# Reading a nanobody interface with a DUF2057 protein

The target is a DUF2057 domain-containing protein from Pseudomonadota, possibly just one domain of it: MLIQQEAQVRLLSISRWVIQCCIAAVVAGAAATGHAGTDPSGQVLVFDIVGGQRPRSADGPLLVLSATGQISVRPPRPGDARITVQLSPAESAALLDAVVTQYGAFDIDGAAIDDALSRAGDGRLRIADASTTSLTLTLDDRHHAVSVTALPQQARRHPEIVPLQRFFRLAGYLQARAAALTAHPHTSAAPD

The starting binder is a nanobody of 116 residues: QVQLVESGGGLVQPGGRLRLSCAASGFPFKYYAMQWYRQSPGTERELVAAIGALDGRTDYGDSVKGRFTISRDNAKTTVYLEMNSLKPEDTATYYCSAKIPTVQYWGRGTQVTVSS

A model of the two together, with the target as the first chain:
């Protein structure tokens, strides 16, 4: 029936818009720093939480990892400079191993999450000022993107949706890594 | 700092075999494709073989297809080139290379000489 196709198209459009905003914000952030050697196209991991009551799009993505091991995170105060740390190759590999192997990020199917939420009747859930959590992973020739609006609330309501729970745990891991970097920029972002 | 170090080159008779190794360091090796290139004096470097990171796909130059095999060992951060049925035309300096992700890195090269 056409109704299900229309819901699918709307969800895909939102996901594409979020991805474009993250890419544009990352590019603008790199251009604002004025450093030619930090080309934003070299980013391997982009994690963001956009929207909500206090949008932070002007501060760039919550966490970005480059192929050369540079990691940058959103500052605690809006408008401050992003916090940037150079990870060692071992630290970069450990972060990527967690994302790719421990959490299985390439296997988290955003379309499957959207379908499962629709079947549960919560695809129409409206939460005022809901944020959208997004992850983009680009390694070698593989590109993967996942976004979920109201991720904490949806994960709480739907413990039965396995890929949603995995994405929620992965998002928690990345938020904890970003928080650690804002507290201790010199500590090489050692795993917990 | 990215470092690629080739070894295993040498002098071999036509029809012989060699195995080249490239020890890699300074980057998360398992997440990047690796390549072998070669160059003879007066020519441009040419792609010999490539191996993907996550999918393990391999690709070969037409002149070496069926005779050469690229492989990788992620635990040892090493890429290999097994060369069989060597011909005098295979005489070249062989280079290990990786693109990470917008910058191409090169080893110092190892000489392979196939002489009758």
């Amino acid at each position: 029936m056409l109704i299900q196709q229309e819901a699918q198209v709307r969800l895909l459009s939102i996901s594409r818009w979020v991805i474009q905003c993250c890419i544009a914000a990352v590019v603008a952030g790199a251009a604002a720093t004025g450093h030619a050697g930090t080309d934003p196209s070299g980013q391997v991991l982009v994690f963001d939480i956009v929207g909500g009551q206090r949008p932070r799009s002007a501060d760039g993505p919550l966490l970005v990892l480059s192929a050369t091991g540079q990691i940058s995170v959103r500052p605690p105060r809006p408008g401050d400079a992003r916090i940037t740390v150079q990870l060692s190759p071992a630290e970069s590999a450990a972060l990527l191993d967690a994302v790719v192997t421990q959490y299985g990020a390439f296997d988290i199917d955003g379309a499957a999450i959207d379908d499962a939420l629709s079947r549960a009747g919560d695809g129409r859930l409206r939460i005022a000022d809901a944020s959208t959590t997004s992850l983009t992973l680009t390694l070698d020739d593989r590109h993967h993107a996942v976004s979920v609006t109201a991720l904490p609330q949806q994960a709480r309501r739907h413990p039965e949706i396995v890929p949603l729970q995995r994405f929620f745990r992965l998002a928690g891991y990345l938020q904890a890594r970003a928080a650690a970097l804002t507290a201790h920029p010199h500590t090489s972002a050692a795993p917990d | 700092q990215v470092q690629l170090v080739e070894s295993g080159g040498g002098l071999v008779q036509p029809g012989g075999r060699l195995r080249l190794s490239c020890a890699a360091s300074g980057f998360p090796f398992k997440y990047y494709a690796m390549q072998w290139y070669r160059q003879s004096p007066g020519t441009e470097r040419e792609l010999v073989a490539a191996i993907g990171a996550l999918d393990g796909r391999t690709d070969y130059g037409d002149s070496v297809k069926g005779r050469f095999t690229i492989s990788r060992d992620n635990a040892k951060t090493t890429v290999y080139l097994e060369m069989n049925s060597l011909k005098p035309e295979d005489t070249a300096t062989y280079y290990c290379s990786a693109k990470i992700p917008t910058v191409q890195y090169w080893g110092r090269g190892t000489q392979v000489t196939v002489s009758s």

Residues are numbered sequentially along each chain, with no antibody numbering scheme. Every structure and outcome here is a computed view of the interface, and none is a laboratory measurement.

The site combines helices, strands and loops. In the binder's CDR1, P28 rests on target A93 and K30 forms a salt bridge with target D97. Binder Y31 hydrogen-bonds to that same aspartate and lies against target L96, V100 and L139. In CDR2, A53 makes a backbone hydrogen bond to target D140, while L54 meets target F106 and R142. In CDR3, P101 touches the target's loop residues G42 and A67.

## Trial 1: Position 31

Changing Y to G at position 31 is predicted to weaken binding. The tyrosine covers target L96, V100 and L139 and hydrogen-bonds to D97, while the glycine variant cannot be placed reliably on the target. With no side chain, it presumably leaves that hydrophobic patch uncovered. The starting design remains the best design so far.

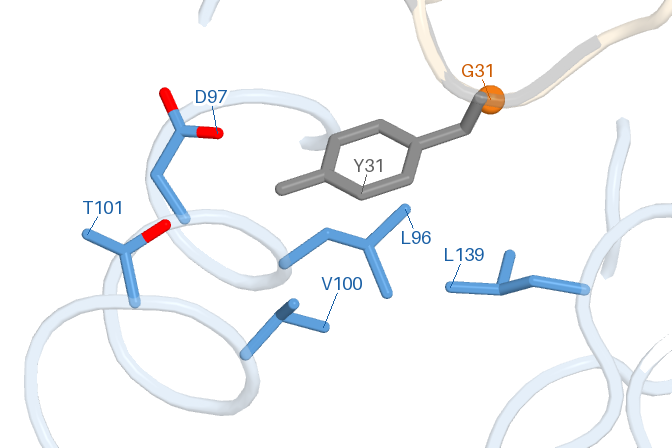
Y to G at position 31, overlaid on the earlier pose, with the old side chain gray, the new residue orange and target L96, D97, V100 and L139 blue. The close-ups each come from a single predicted structure, whose polar contacts are dashed; the discussion ignores those that don't recur across predictions.

## Trial 2: Position 52

With G to F at position 52, computed binding goes up sharply. Glycine only grazes target D140, whereas the phenylalanine ring lies against both D140 and D141, probably filling vacant space beside this loop.

The binder also shifts. Its L54 gains contact with target L139 and a backbone hydrogen bond to D140, and its Y32 bonds to the backbone of target A67, while P101 leaves G42 and A67. F52 is carried forward.

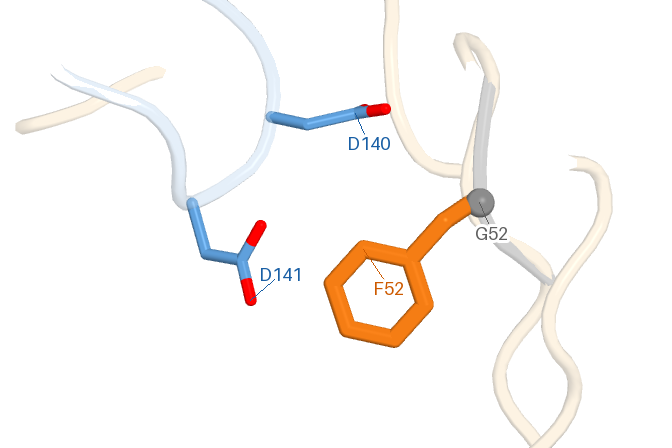
G to F at position 52 beside target D140 and D141, with the old binder overlaid on the new pose.

## Trial 3: Position 57

R to Y at position 57 is predicted to be strongly deleterious. The arginine forms a salt bridge with target D141, and the variant yields no trustworthy pose. Losing a positive charge next to an acidic loop is a plausible cause. R57 stays.

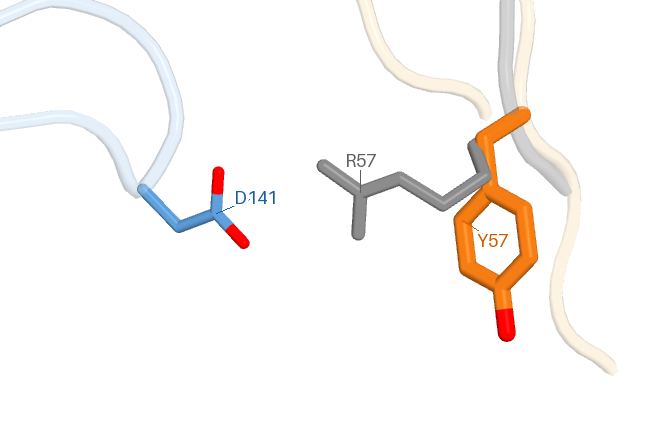
R to Y at position 57 near target D141, overlaid on the earlier pose.

## Trial 4: Position 31

Computed binding drops steeply with Y to S at position 31. The tyrosine now hydrogen-bonds to both the side chain and backbone of target D97, besides covering L96, V100 and L139. With serine, the binder's placement is uncertain. A hydroxyl on so short a side chain apparently cannot replace the ring's reach and surface, and Y31 is retained.

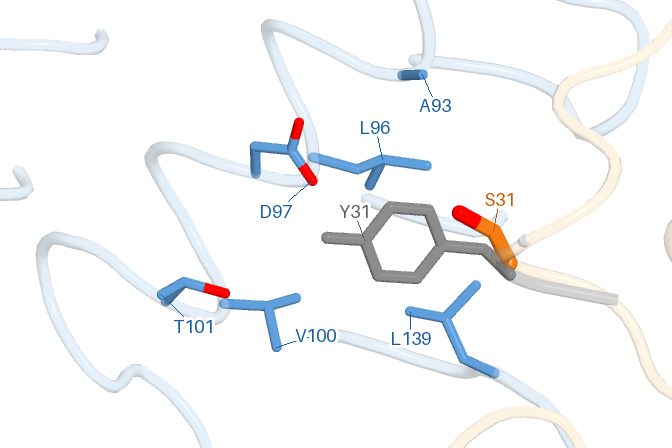
Y to S at position 31, overlaid on the earlier pose, with target L96, D97, V100 and L139.

## Trial 5: Positions 33 and 100

A to E at position 33, together with I to L at position 100, is predicted to strengthen binding. The pose shifts, and binder residue 100 trades contact with target A67 for the larger hydrophobic side chain of L139. Binder E33 keeps alanine's backbone hydrogen bond to target D140 but brings a negative charge close to it.

Better hydrophobic packing may outweigh that repulsion, although neither substitution is tested alone. Both enter the best design so far.

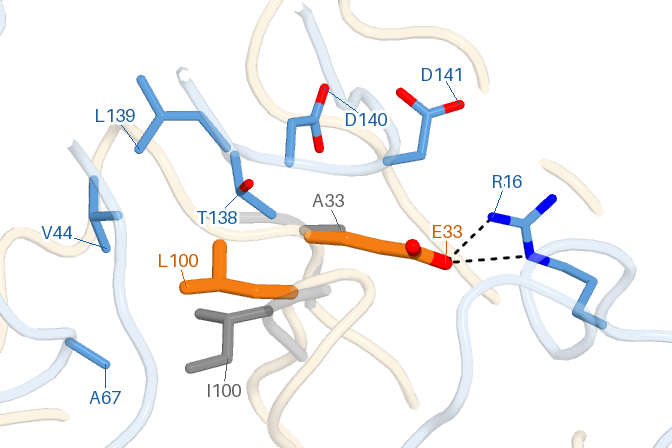
I to L at position 100 and A to E at position 33, with target A67, L139 and D140 and the old binder overlaid on the new pose.

## Trial 6: Position 100

L to F at position 100 is predicted to be deleterious. Leucine touches target L139, and phenylalanine reaches V44 and A67 as well, in a shifted pose. These added contacts do not explain the decline, though the rigid ring might displace the binder from a better fit. Leucine stays.

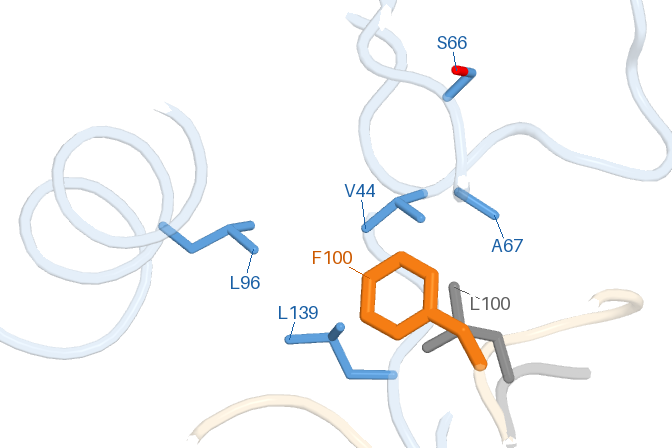
L to F at position 100 among target V44, A67 and L139, with the old binder overlaid on the new pose.

## Trial 7: Positions 33, 52 and 103

This trial combines E to A at position 33, F to G at position 52 and V to A at position 103, and computed binding falls a long way. The binder adopts a different pose. Its F52 lies against target R16, D140 and D141, but glycine merely brushes D140, and residue 103 loses its faint touch on target A67. A33 keeps the backbone bond to D140 without the charge repulsion.

Removing the ring probably contributes, given trial 2, but the three effects cannot be separated. None of the substitutions is kept.

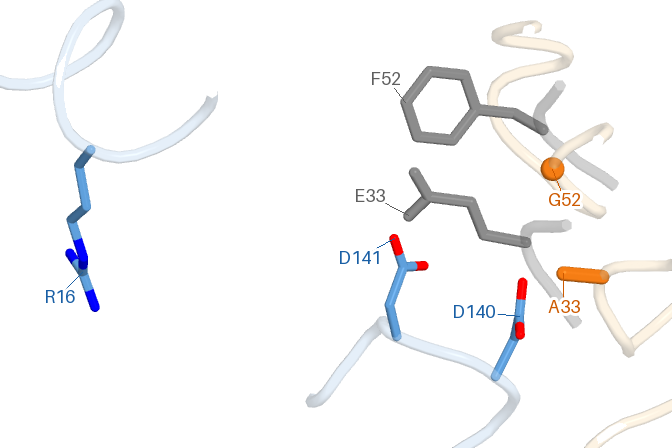
F to G at position 52 and E to A at position 33, with target R16, D140 and D141.

## Trial 8: Position 101

P to V at position 101 is predicted to strengthen binding greatly. Proline contacts target T138 and D141, while valine keeps T138 and meets G42. As the pose adjusts, binder P28 gains target P89, Y31 gains A93 and L100 gains V44, although L54 loses R142.

Proline restricts the backbone, so replacing it may let CDR3 settle and improve the fit across the site. V101 joins the best design so far.

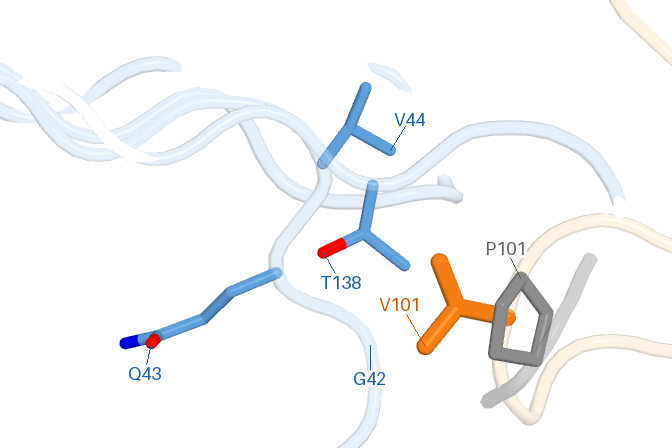
P to V at position 101 near target G42, V44 and T138, with the old binder overlaid on the new pose.

## Trial 9: Positions 28, 32 and 57

Together, P to L at position 28, Y to P at position 32 and R to K at position 57 are predicted to be highly deleterious. Beforehand, binder P28 rests on target P89, S92 and A93, Y32 bonds to the backbone of A67, and R57 pairs with D141. Afterward, no dependable pose emerges.

Removing one proline and adding another could reshape CDR1, and lysine may not reproduce arginine's geometry. The cause is unresolved, and all three are discarded.

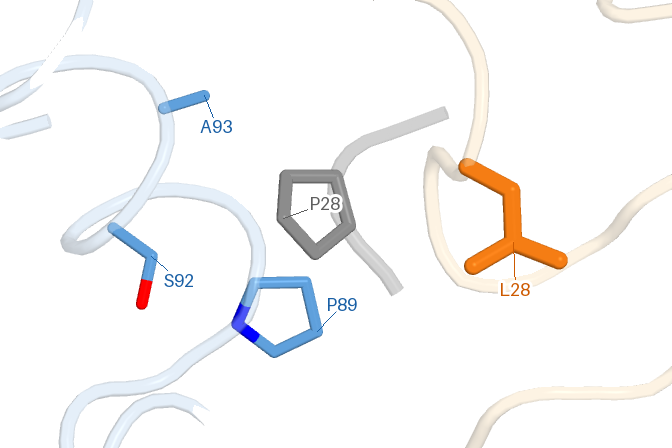
P to L at position 28, overlaid on the earlier pose, with target P89, S92 and A93.

## Trial 10: Positions 27, 31 and 102

Computed binding goes down markedly with F to Y at position 27, Y to M at position 31 and T to D at position 102. Binder residue 27 still only skims target P89. D102 preserves threonine's contacts with target S41 and the G42 backbone, and adds a hydrogen bond to S41.

In the shifted pose, M31 touches target L96 and D97 but lacks tyrosine's hydrogen bonds and its contacts with A93, V100 and L139. That is the likeliest cause, though it is not isolated. The set is dropped.

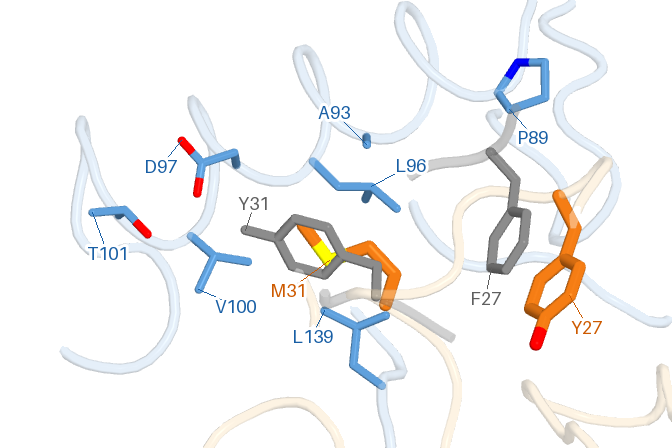
Y to M at position 31 and F to Y at position 27, with target P89, L96, D97, V100 and L139.

## Trial 11: Positions 53, 54 and 57

A to D at position 53, L to I at position 54 and R to K at position 57 are jointly predicted to weaken binding severely. Binder A53 and L54 both make backbone hydrogen bonds to target D140, L54 also meets F106 and L139, and R57 pairs with D141. The variant has no reliable placement.

An aspartate might repel D140, or isoleucine's branch might crowd the backbone, but no single substitution can be blamed. The best design so far is unchanged.

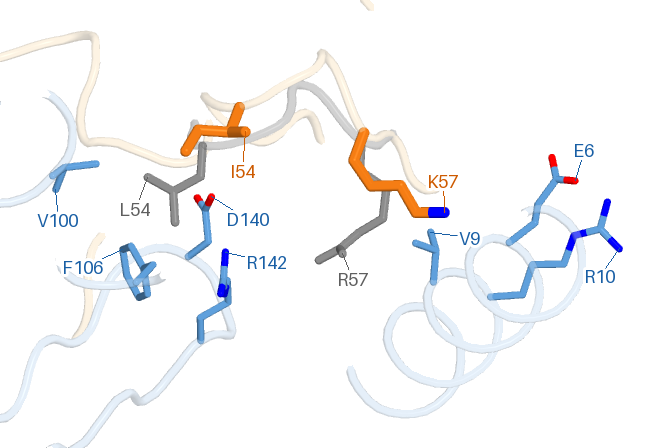
L to I at position 54 and R to K at position 57, overlaid on the earlier pose, with target F106, D140 and R142.

## Trial 12: Position 27

F to L at position 27 is predicted to be neutral. Either side chain makes only glancing contact with target P89, suggesting that this position lies at the margin of the interface. Binder L54 loses its packing against target D140 without evident cost. F27 remains.

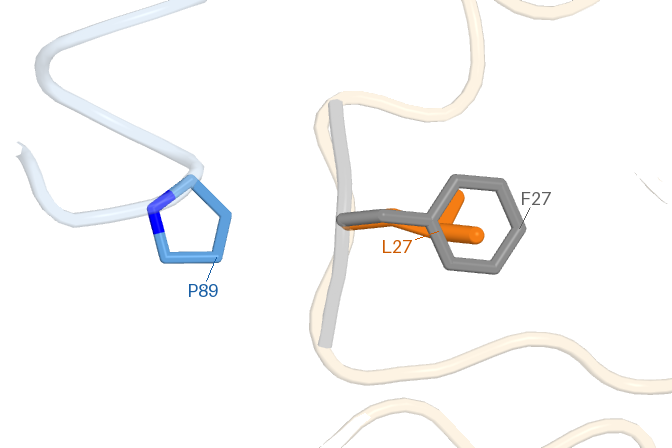
F to L at position 27 near target P89, with the old binder overlaid on the new pose.

## Trial 13: Position 31

With Y to N at position 31, computed binding goes down substantially. Of tyrosine's partners on the target, asparagine retains only L96, and the hydrogen bonds disappear. The pose shifts, separating binder P28 from target A93 and breaking a salt bridge between binder E33 and target R16. The position seems to need both a broad ring and a far-reaching hydroxyl, so Y31 stays.

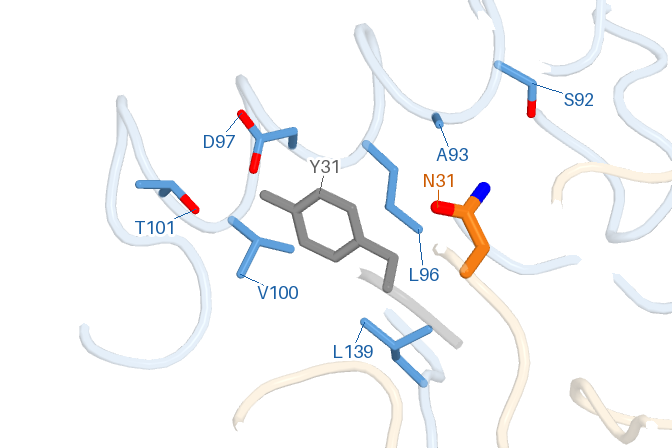
Y to N at position 31, with target A93, L96, D97, V100 and L139.

## Trial 14: Positions 54 and 102

Pairing L to E at position 54 with T to R at position 102 is predicted to be very deleterious. Binder E54 gains a salt bridge with target R142, but loses leucine's contact with L139 and sits near the negative D140. Binder R102 stays against target S41 and bonds to its backbone instead of that of G42.

The pose shifts, F52 and R57 lose target D141, and binder D59 loses its salt bridge with target R16. The new charge pair seems poor compensation, though the blame cannot be divided. Neither substitution is kept.

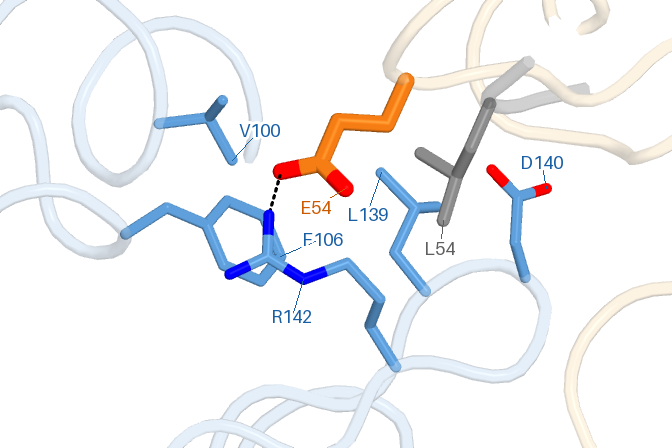
L to E at position 54, with target F106, L139, D140 and R142.

## Trial 15: Positions 32, 58 and 59

Y to F at position 32, T to A at position 58 and D to Y at position 59 are together predicted to be beneficial. Without its hydroxyl, binder residue 32 loses the hydrogen bond to the backbone of target A67. Y59 gives up aspartate's salt bridge with target R16 and its contact with W17, while residue 58 has no stable target contact in either form.

The contacts do not account for the gain. All three substitutions pass into the best design so far.

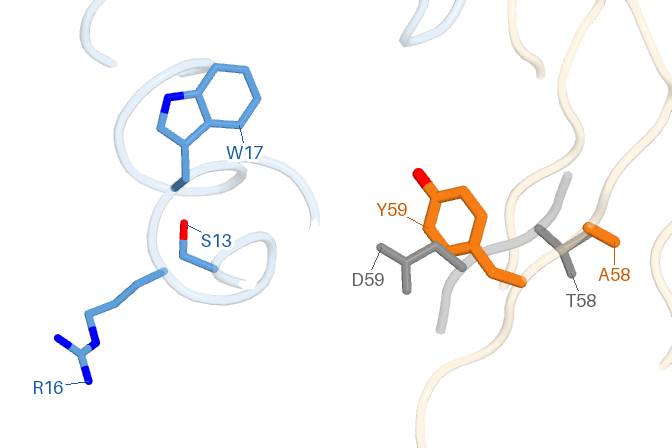
D to Y at position 59 and T to A at position 58, with target S13, R16 and W17.

## Trial 16: Positions 32, 52 and 101

Computed binding goes down with F to Y at position 32, F to R at position 52 and V to G at position 101. Binder Y32 restores the bond to target A67, but R52 touches only D140 where phenylalanine also meets D141. G101 loses valine's contacts with target G42, V44 and T138.

In the shifted pose, binder K99 pairs with target D141 in place of R57, and T102 loses its bond to G42. Lost packing plausibly outweighs the polar gains, and the combination is set aside.

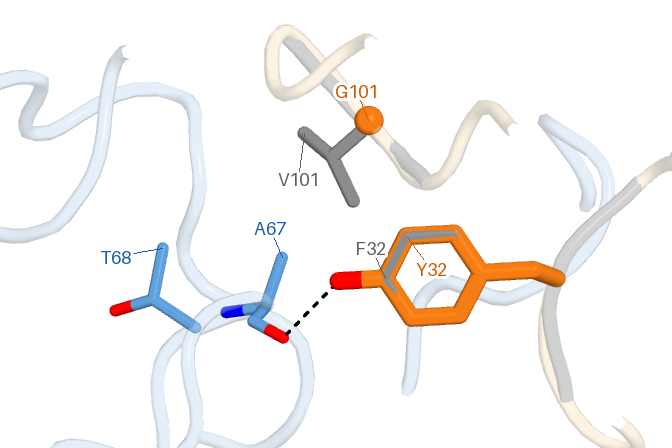
V to G at position 101 and F to Y at position 32, with target A67 and T68 and the old binder overlaid on the new pose.

## Trial 17: Position 52

F to G at position 52, on its own, is predicted to weaken binding. The ring's packing on target D140 and D141 dwindles to a slight touch of D140. Binder R57 also loses its salt bridge with D141, and V101 leaves target V44. The ring therefore seems to support contacts beyond its own, and it is retained.

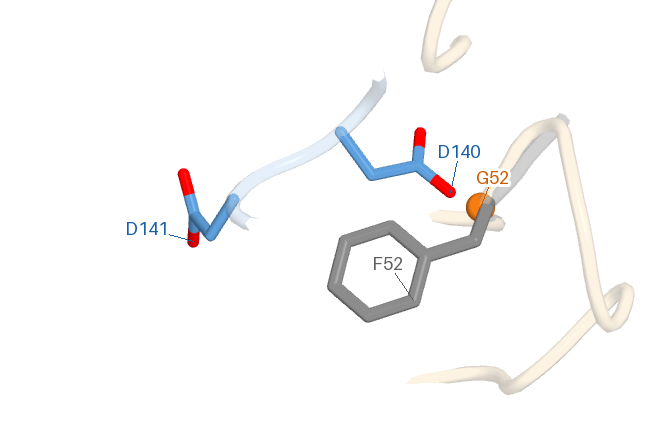
F to G at position 52, with target D140 and D141.

## Trial 18: Position 52

Computed binding holds about level with F to Y at position 52. Tyrosine keeps the packing on target D140 and D141 and adds hydrogen bonds to R16 and D141, while binder Y31 loses contact with target V100. The shared ring appears to matter more than the hydroxyl. F52 stays.

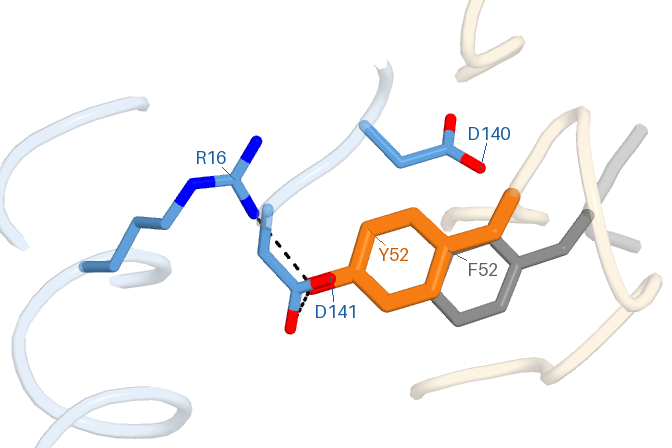
F to Y at position 52, with target R16, D140 and D141.

## The resulting design

The overall best comes from trial 15. It carries F32, E33, F52, A58, Y59, L100 and V101, has a confidently modelled interface, and is predicted to bind far better than the starting design.

Its sequence is: QVQLVESGGGLVQPGGRLRLSCAASGFPFKYFEMQWYRQSPGTERELVAAIFALDGRAYYGDSVKGRFTISRDNAKTTVYLEMNSLKPEDTATYYCSAKLVTVQYWGRGTQVTVSS

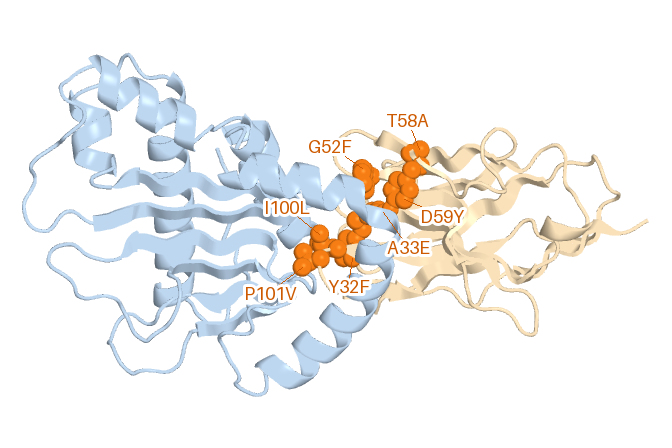
The whole final complex, with the target pale blue, the binder pale orange and side chains that differ from the start as orange spheres.

## What this target wants from a binder

The predictions favor tyrosine at binder position 31, covering target A93, L96, V100 and L139 and hydrogen-bonding to D97. Binder P28 and K30 flank it along the same helix.

Against target D140 and D141, they favor an aromatic ring, F or Y, at binder position 52 and arginine at 57. A53 and L54 supply backbone hydrogen bonds to D140, and L54 adds hydrophobic contact with F106, though neither is varied alone. In CDR3, medium-sized aliphatic residues are preferred: leucine at 100 against target V44, A67 and L139, and valine at 101 against G42, V44 and T138.

The predictions argue against smaller side chains at 31, glycine at 52, tyrosine at 57, phenylalanine at 100 and proline at 101. Acidic residues at 53 or 54 are suspect, on evidence from combined substitutions only, while E33 is tolerated near D140. Extra hydrogen bonds or salt bridges seem a poor trade wherever they cost this core packing.